Target, an anti-sigma factor antagonist from Cyanobacteriota: MNQNIKIIQLTGILDGTQADQLRNEVSQCLTTGARCVLIDFQDVTFMDSSGLAALITAVRLIHDQGKKLYLCSVNQQVKMLLELTSMDRIFRIFADQEEFLTQAKDEPSS

Starting nanobody: QVQLQESGGGLVQAGGSLRLSCAASGTTFRINEMGWYRQAPGKERELVASIDSRGRTNYADSVKGRFTISRDNAKNTVYLQMNSLKPEDTAVYYCAVEIRRSGPITVLTVYWGQGTQVTVSS

This is the structural model for those sequences.
């Protein structure tokens, strides 16, 4: 049975207007049996506090199902927002998709 | 659901060659990236080679010049030609296939093969 990993590629500005889209996509990933979810910030240029709130909601949805959510490829602005709000301790952040794919499969399912 | 069929592994003497294949089948899908990873006993998994939909390739330094990745988009199949094999190439080789779904948000799904053993004897 193939295990799968879902990678959600966000683009542009992550703000409150994208909150419903992100929540719906995370929920859909969960219903299709994803083991874990990676949110790829490679093409995200800016995130505000409303975007962060949406991301936190997504983490809650994933963790409520006993699954893991990870981030990768955050730019300096996004990193600074996470650090300023102390949310960098909540997220495990990879440099890029390759680092995630070589390392995250070793994460214990417990 | 996407199914991956890996083949081509086995036992080979050092200096020999093997060709791995991985065919993706299932419902209609668009493949974004395909690749091969390997994991030797007691070691971390590593990327061996990858190829994107435009044919751009990436190789681990340890295999450059010896291994060649290619893909046949019509068959949804990725190949790894392994030449000048060394005992340190011994590992389980895993196919990875990345399926793209476009929409308001782009989602990629990464499927893994079950792995095929490659053993290189000295």
């Amino acid at each position: 049975m193939n295990q799968n990993i879902k990678i959600i590629q966000l683009t542009g500005i992550l703000d409150g207007t994208q909150a419903d889209q992100l929540r719906n996509e995370v929920s859909q990933c969960l219903t299709t049996g994803a083991r874990c979810v990676l949110i790829d910030f490679q093409d995200v240029t800016f995130m505000d506090s409303s975007g962060l709130a949406a991301l936190i909601t997504a983490v809650r949805l994933i963790h409520d199902q006993g699954k893991k959510l990870y981030l990768c490829s955050v730019n300096q602005q996004v990193k600074m927002l996470l650090e300023l709000t102390s949310m960098d301790r909540i997220f495990r952040i990879f440099a890029d998709q390759e680092e995630f794919l070589t390392q995250a499969k070793d994460e214990p399912s417990s | 659901q996407v199914q991956l069929q890996e083949s081509g592994g086995g036992l080979v003497q050092a200096g020999g060659s093997l060709r791995l294949s991985c065919a993706a089948s299932g419902t209609t899908f668009r493949i974004n990236e395909m690749g091969w990873y390997r994991q030797a006993p007691g070691k971390e998994r590593e990327l061996v080679a990858s190829i994107d939909s435009r044919g751009r390739t990436n190789y681990a330094d340890s295999v450059k010049g010896r291994f060649t990745i290619s893909r046949d988009n019509a068959k949804n199949t990725v190949y790894l030609q392994m030449n000048s094999l060394k005992p340190e190439d011994t590992a389980v080789y895993y196919c990875a296939v990345e399926i793209r779904r476009s929409g308001p948000i782009t989602v990629l799904t990464v499927y893994w093969g079950q792995g095929t053993q490659v053993t290189v004897s000295s």

The site covered the target's N-terminal strand (I5 to Q9) and adjoining loops, a helix carrying Q21, L22, E25 and Q28, and another carrying Q97, E98, L101 and T102. The binder's CDR3 ran along the strand, with T106, L108 and V110 making backbone hydrogen bonds to target Q9, I7 and I5. Binder framework residues Y37, L47 and W112 lay against the later helix. Numbering is sequential along each chain and follows no antibody scheme. All structures and binding outcomes here were computed, and none was measured.

The first design made R54G in CDR2, where the arginine had no lasting contact with the target. Predicted binding held about level, and the substitution was not kept. Glycine made no contact either, so the long, charged side chain appeared dispensable.

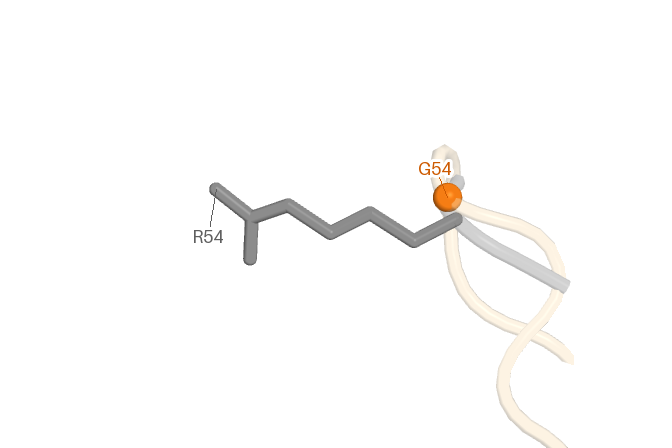
R54G, with no target residue near enough to draw; close-ups show the old side chain in gray, the new one in orange and target residues in blue. Only one of the repeated predictions is pictured each time, with dashes for its possible hydrogen bonds; the text follows the consensus of the predictions, so the two can differ.

I105K replaced a CDR3 isoleucine that rested against target L10, Q21 and E25. The predicted interface was far worse than that of the best design so far, and the variant could not be placed reliably on the target. Although lysine might seem a natural partner for E25, the spot beside L10 probably needed a nonpolar side chain and could not pay the cost of burying a charge.

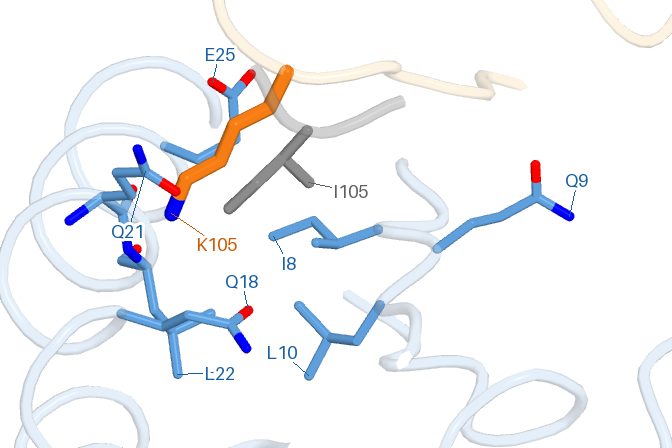
I105K laid onto the earlier design's pose, with target L10, Q21, L22 and E25.

The next design combined N58S in CDR2 with R101F, P104F and Y111W in CDR3. Binder R101 had formed a salt bridge with target E25 and a hydrogen bond to Q28, and Y111 had leaned on target N4. N58 and P104 had only grazed target E98 and Q21, respectively. On this prediction, the set would make binding far weaker. No dependable pose emerged. Phenylalanine could replace neither of the arginine's polar interactions, but the added bulk elsewhere or the loss of proline's rigidity could also have mattered.

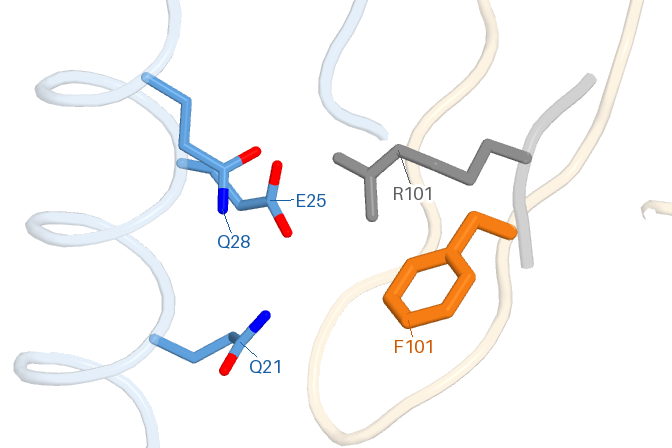
R101F, with target Q21, E25 and Q28.

E33S removed a CDR1 charge that had no steady partner on the target. All told, the variant was predicted to bind about as well as before, and it was set aside. Serine also stayed clear of the target, which probably explained the indifference.

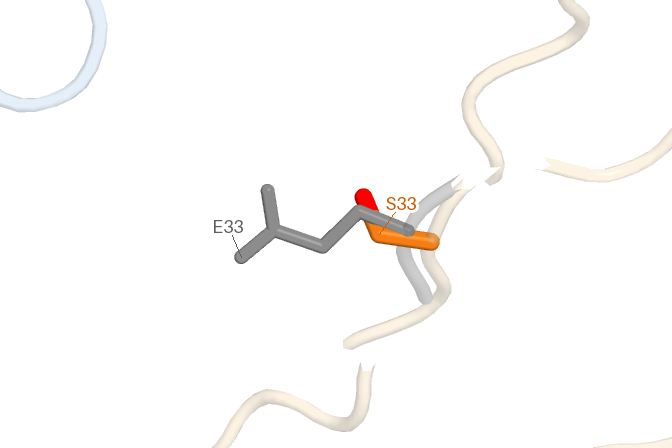
E33S, with no target residue near enough to draw.

L108W and V110I enlarged side chains in the paired stretch of CDR3. Beyond their backbone bonds, L108 had lain against target I7 and Q9, and V110 against target L101. It would seem that the pair left predicted affinity far lower, with no trustworthy bound structure. Strand pairing holds side chains at a fixed distance from the partner, so extra volume at either position may have crowded the chains apart.

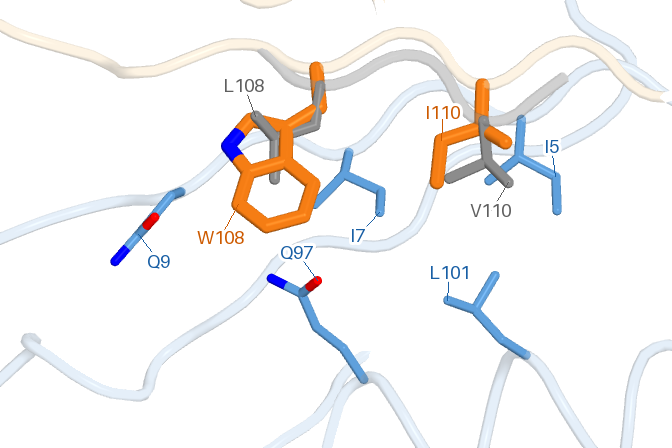
L108W and V110I, with target I5, I7, Q9, Q97 and L101.

T106S and Y111H came next. Binder T106 had both paired with and rested on target Q9, while Y111 had touched target N4. In the model, binding worsened sharply and the pose became uncertain. Serine lacks the branching that makes threonine a good strand former, and histidine offers a smaller, more polar ring than tyrosine. Either could have loosened the paired stretch from one end.

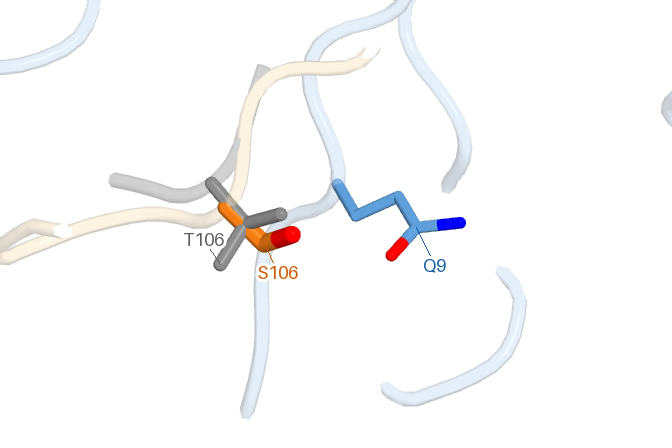
T106S, with target Q9.

S53D put an acid in CDR2, in place of a serine with no regular target contact. The modelled interface was roughly equal to that of the best design so far, which remained the starting sequence. The aspartate found no partner. Binder I105 picked up a contact with target L22, with no evident benefit.

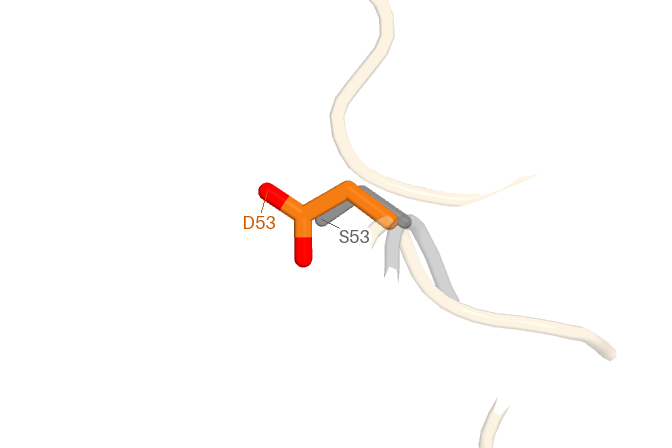
S53D, with no target residue near enough to draw.

T106Q, V107Y, L108Q and V110I rewrote much of the paired stretch. The original residues had supplied the backbone bonds to target Q9, I7 and I5, with V107 resting on target E25, L108 on I7 and Q9, and V110 on target L101. On this prediction, binding would be much weaker, and no reliable placement was found. Backbone bonding is open to all these residues, so the likelier problem was side-chain fit, with larger or more polar groups replacing compact ones.

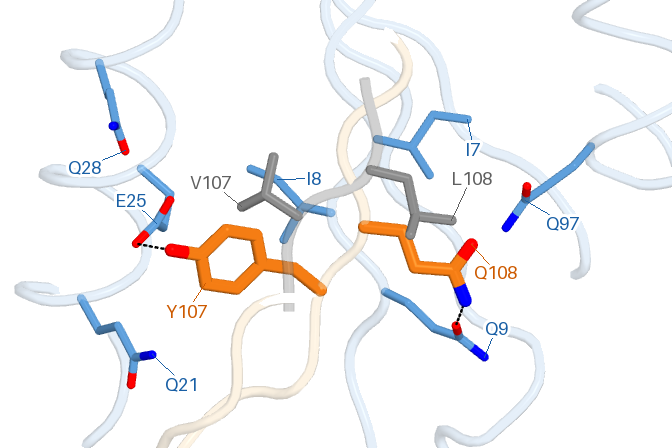
L108Q and V107Y, with target I7, Q9, Q21, E25 and Q97.

Another design joined F29D and E33S in CDR1, R54G in CDR2 and S102D in CDR3. None of the original residues had held a contact with the target. All told, the variant was predicted to bind more strongly, and it became the best design so far. The new residues made no steady contacts either, and binder L47 lost its contact with target E98, so the contacts did not explain the gain. E33S and R54G had each been neutral alone, which pointed to the aspartates or to a combined effect.

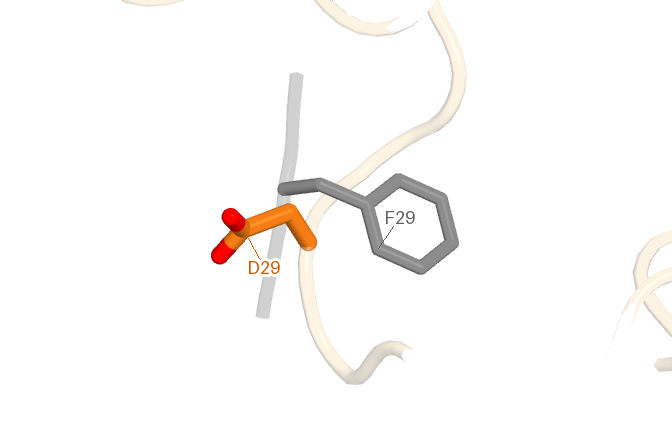
F29D, with no target residue near enough to draw.

On that new background, I105T and T109Y were tested together in CDR3. Binder I105 had sat against target L10 and Q21, and T109 had touched target N4 and K6 and hydrogen-bonded to K6. It would seem that the pair left computed affinity much lower. T105 only brushed target I8, Q9, L10 and Q21, while Y109 lay against K6 without the hydrogen bond. As with lysine, a more polar residue at 105 probably suited the spot poorly, though the change at 109 may have contributed.

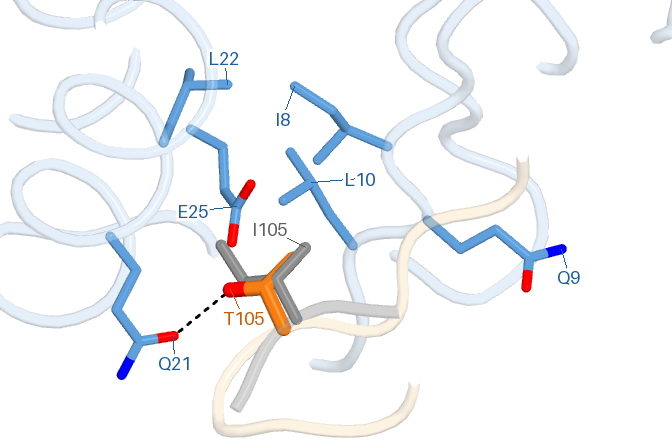
I105T, with target I8, Q9, L10, Q21, L22 and E25.

E98K reversed the charge of the binder's residue 98, at the base of CDR3, where glutamate had only skimmed target Q97. Predicted binding improved, and the substitution was carried forward. The lysine hydrogen-bonded to Q97 and formed a salt bridge with the target's own E98. Binder Y37 gained a hydrogen bond to that glutamate, and V110 reached target I7, while L108 lost its packing on I7 and Y111 its contact with N4. The likely reason was that an acid near an acidic surface had become a complementary charge.

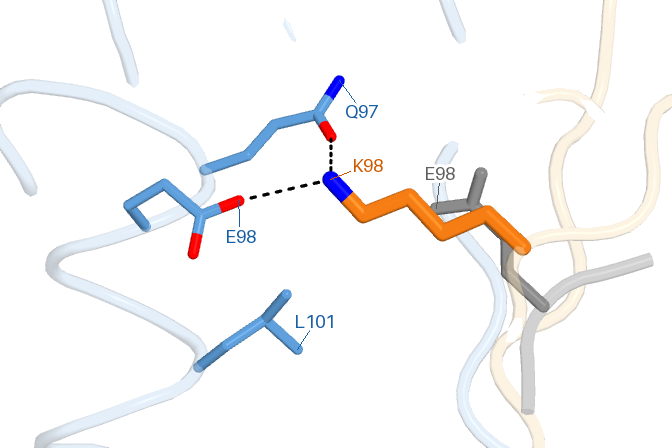
Binder E98K, with target Q97, E98 and L101.

R101G and L108T both shortened CDR3 side chains. Binder R101 had held its salt bridge with target E25, and L108 had paired with target I7 and rested on Q9. The predicted interface was worse than that of the best design so far. Glycine made no lasting contact, and threonine kept only the backbone bond. Binder R45 and W112 gained contacts with target T102 and I5, respectively, but these apparently did not offset the lost ion pair and packing.

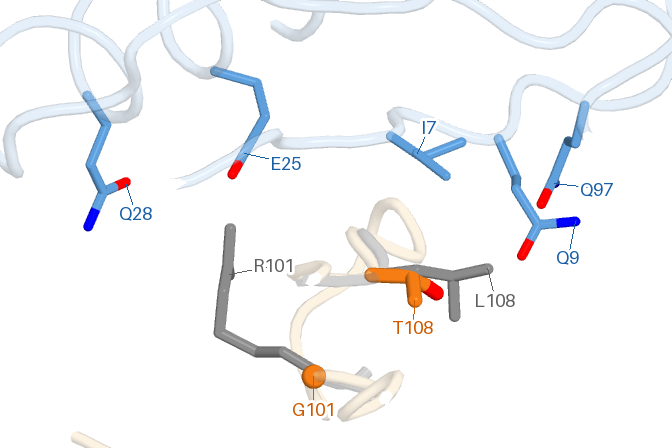
L108T and R101G, with target I7, Q9, E25, Q28 and Q97.

K98M, T106H, L108V and Y111L followed, all in CDR3. Binder K98 had engaged target Q97 and E98, T106 and L108 had paired with the strand and lain against Q9, and Y111 had grazed N2 and Q3. On this prediction, the set would make binding weaker. M98 merely brushed target L101, H106 kept only its backbone bond, V108 preserved the leucine's contacts, and L111 had none to speak of. Binder Y37 gained packing on target E98, while V107 left K6. Methionine has roughly lysine's reach without its charge, so the missing salt bridge was one plausible cause among several.

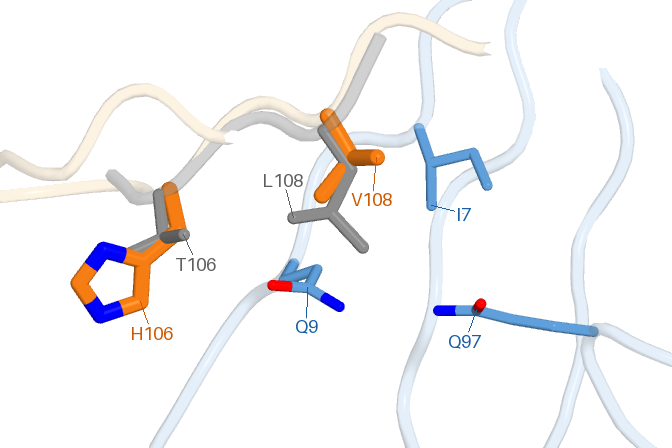
L108V and T106H, with target I7, Q9 and Q97.

The next design carried I105M, L108V, T109V and Y111N. Binder I105 had touched target L10, Q21 and L22, L108 had paired with I7 and touched Q9, T109 had hydrogen-bonded to K6, and Y111 had skimmed N2 and Q3. All told, the variant was predicted to bind more weakly. Methionine kept the isoleucine's contacts and added target I8 and E25. However, V108 lost Q9, V109 traded K6 for packing on N4, and N111 only grazed N4. The wider reach at 105 may have been outweighed along the strand, where valine had no hydroxyl to offer K6.

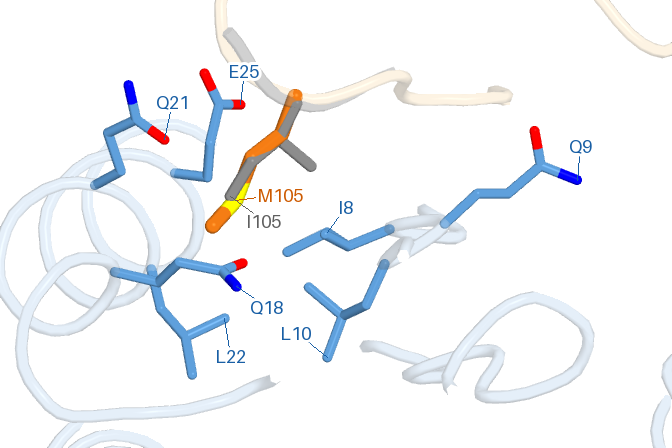
I105M, with target I8, L10, Q21, L22 and E25.

K98Q, P104Q, V107W and V110N spanned most of CDR3. Binder K98 had bonded to target Q97 and E98, P104 had brushed Q21, and V107 had rested on K6 and E25. V110 had paired with I5 while nestling against I5, I7 and L101. It would seem that the set left predicted affinity far lower, and no convincing pose remained. It removed a charge, freed the loop, added bulk and put an amide among hydrocarbon side chains, any of which could have been responsible.

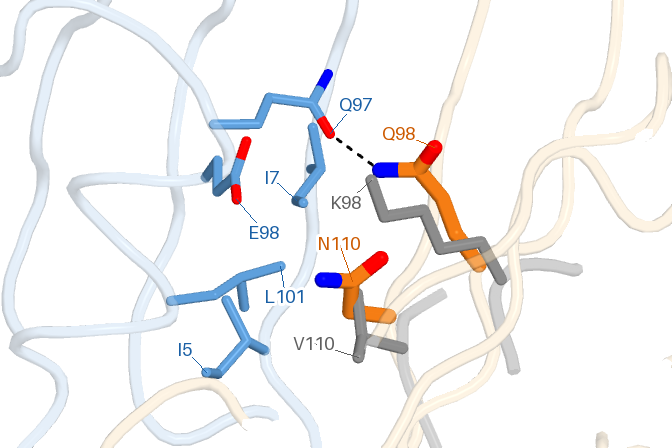
V110N and K98Q, with target I5, I7, Q97, E98 and L101.

T109E replaced the CDR3 threonine that lay against target K6 and hydrogen-bonded to it. Predicted binding held about steady, and threonine was retained. Glutamate kept the packing and formed a salt bridge with K6, but binder R101 now sat close to that same lysine. Repulsion between those positive charges may have cancelled the gain, or an exposed salt bridge may have been worth no more than the hydrogen bond.

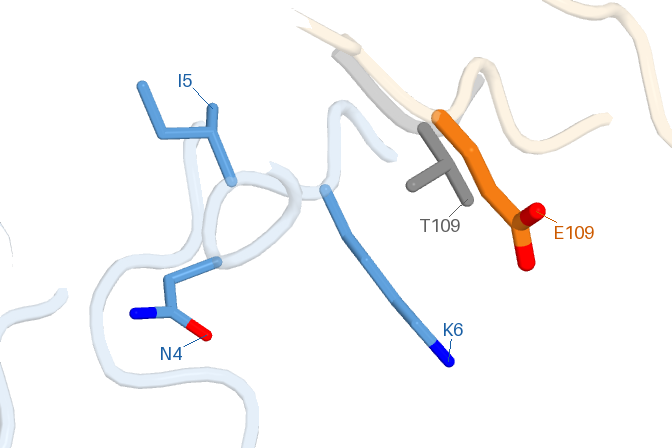
T109E, with target N4, I5 and K6.

T109G and V110T altered neighbours in the paired stretch. Binder T109 had engaged target K6, and V110 had paired with I5 and touched I5, I7 and L101. The computed interface was far worse than that of the best design so far, and the binder's position could not be trusted. Glycine favors strands poorly and has no side chain for K6, while threonine keeps valine's shape but brings a hydroxyl into a nonpolar cluster. Both were credible causes.

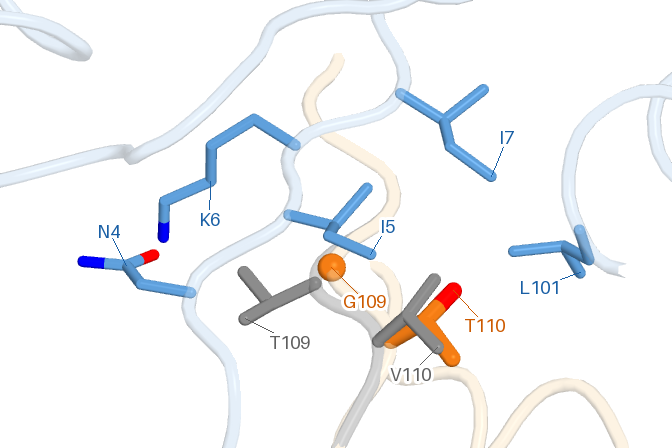
V110T and T109G laid onto the earlier design's pose, with target I5, K6, I7 and L101.

K98S shortened the binder lysine that reached target Q97 and E98. On this prediction, the substitution would make binding weaker. Serine made no steady contact, and binder V110 lost target L101, although R101 regained Q28 and Y111 regained N4. With glutamate, serine and lysine now compared singly, the advantage of E98K appeared to come at least partly from what lysine added, beyond removing an acid.

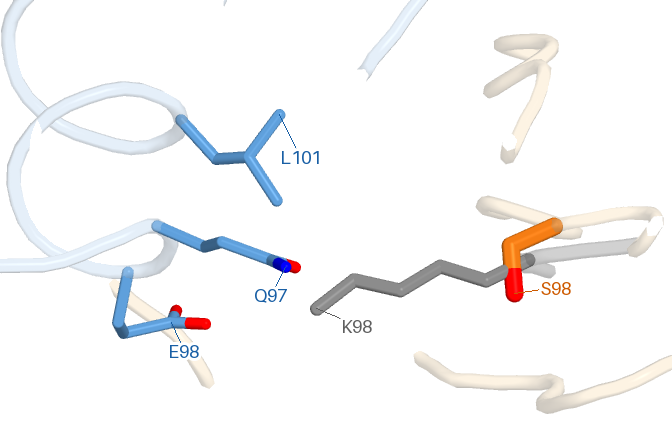
Binder K98S, with target Q97, E98 and L101.

N32D in CDR1 and N58K in CDR2 replaced asparagines that had no steady target contact in the best design so far. All told, the variant was predicted to bind more strongly, and both substitutions were kept. K58 formed a salt bridge with target E98, while D32 stayed out of contact. Binder Y37 gave up its hydrogen bond to that glutamate, and L108 regained packing on I7. The added ion pair was the most visible explanation, though neither substitution was tested alone.

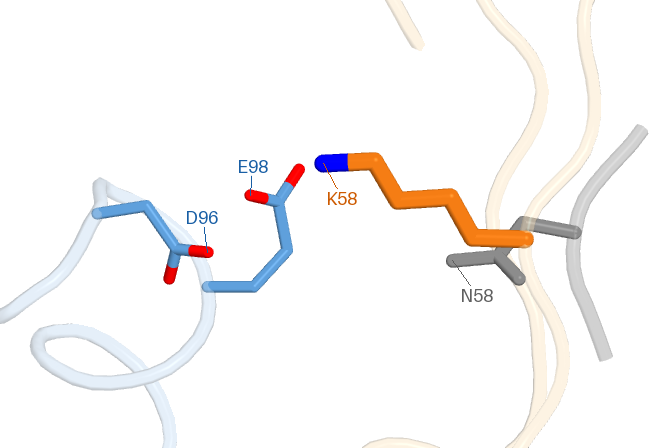
N58K, with target D96 and E98.

That design was the best overall: QVQLQESGGGLVQAGGSLRLSCAASGTTDRIDSMGWYRQAPGKERELVASIDSGGRTKYADSVKGRFTISRDNAKNTVYLQMNSLKPEDTAVYYCAVKIRRDGPITVLTVYWGQGTQVTVSS

It carried F29D, N32D, E33S, R54G, N58K, E98K and S102D. Its predicted binding was far better than that of the starting nanobody, and its interface was modelled with confidence.

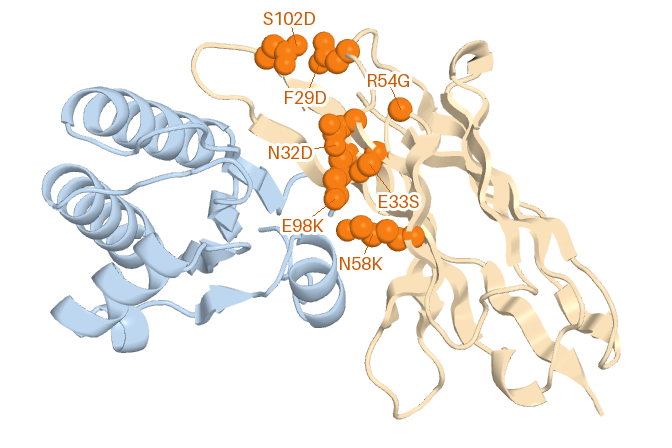
The final complex, with the target in pale blue, the binder in pale orange and side chains that differ from the start as orange spheres.

The predictions favored a CDR3 that paired with the target's N-terminal strand through binder T106, L108 and V110, keeping their original side chains. They favored a nonpolar residue at binder 105 beside target L10 and Q21, valine at 107 against K6 and E25, and valine at 110 among I5, I7 and L101. At binder 109, threonine and glutamate served about equally as partners for target K6. Binder Y37, R45, L47 and W112 covered the helix bearing target E98, L101 and T102, and Y111 lay against N2 and Q3.

Around that core, the predictions favored long, positively charged side chains facing the target's acids: binder R101 for target E25, and binder K98 and K58 for target E98, with the clearest evidence for K98. They disfavored lysine at binder 105 and an acid or a short neutral residue at binder 98. Designs that removed R101, or put bulkier or more polar residues at binder 106 to 108 or 110, also fared poorly, although those substitutions always came in groups and their individual costs remained unknown.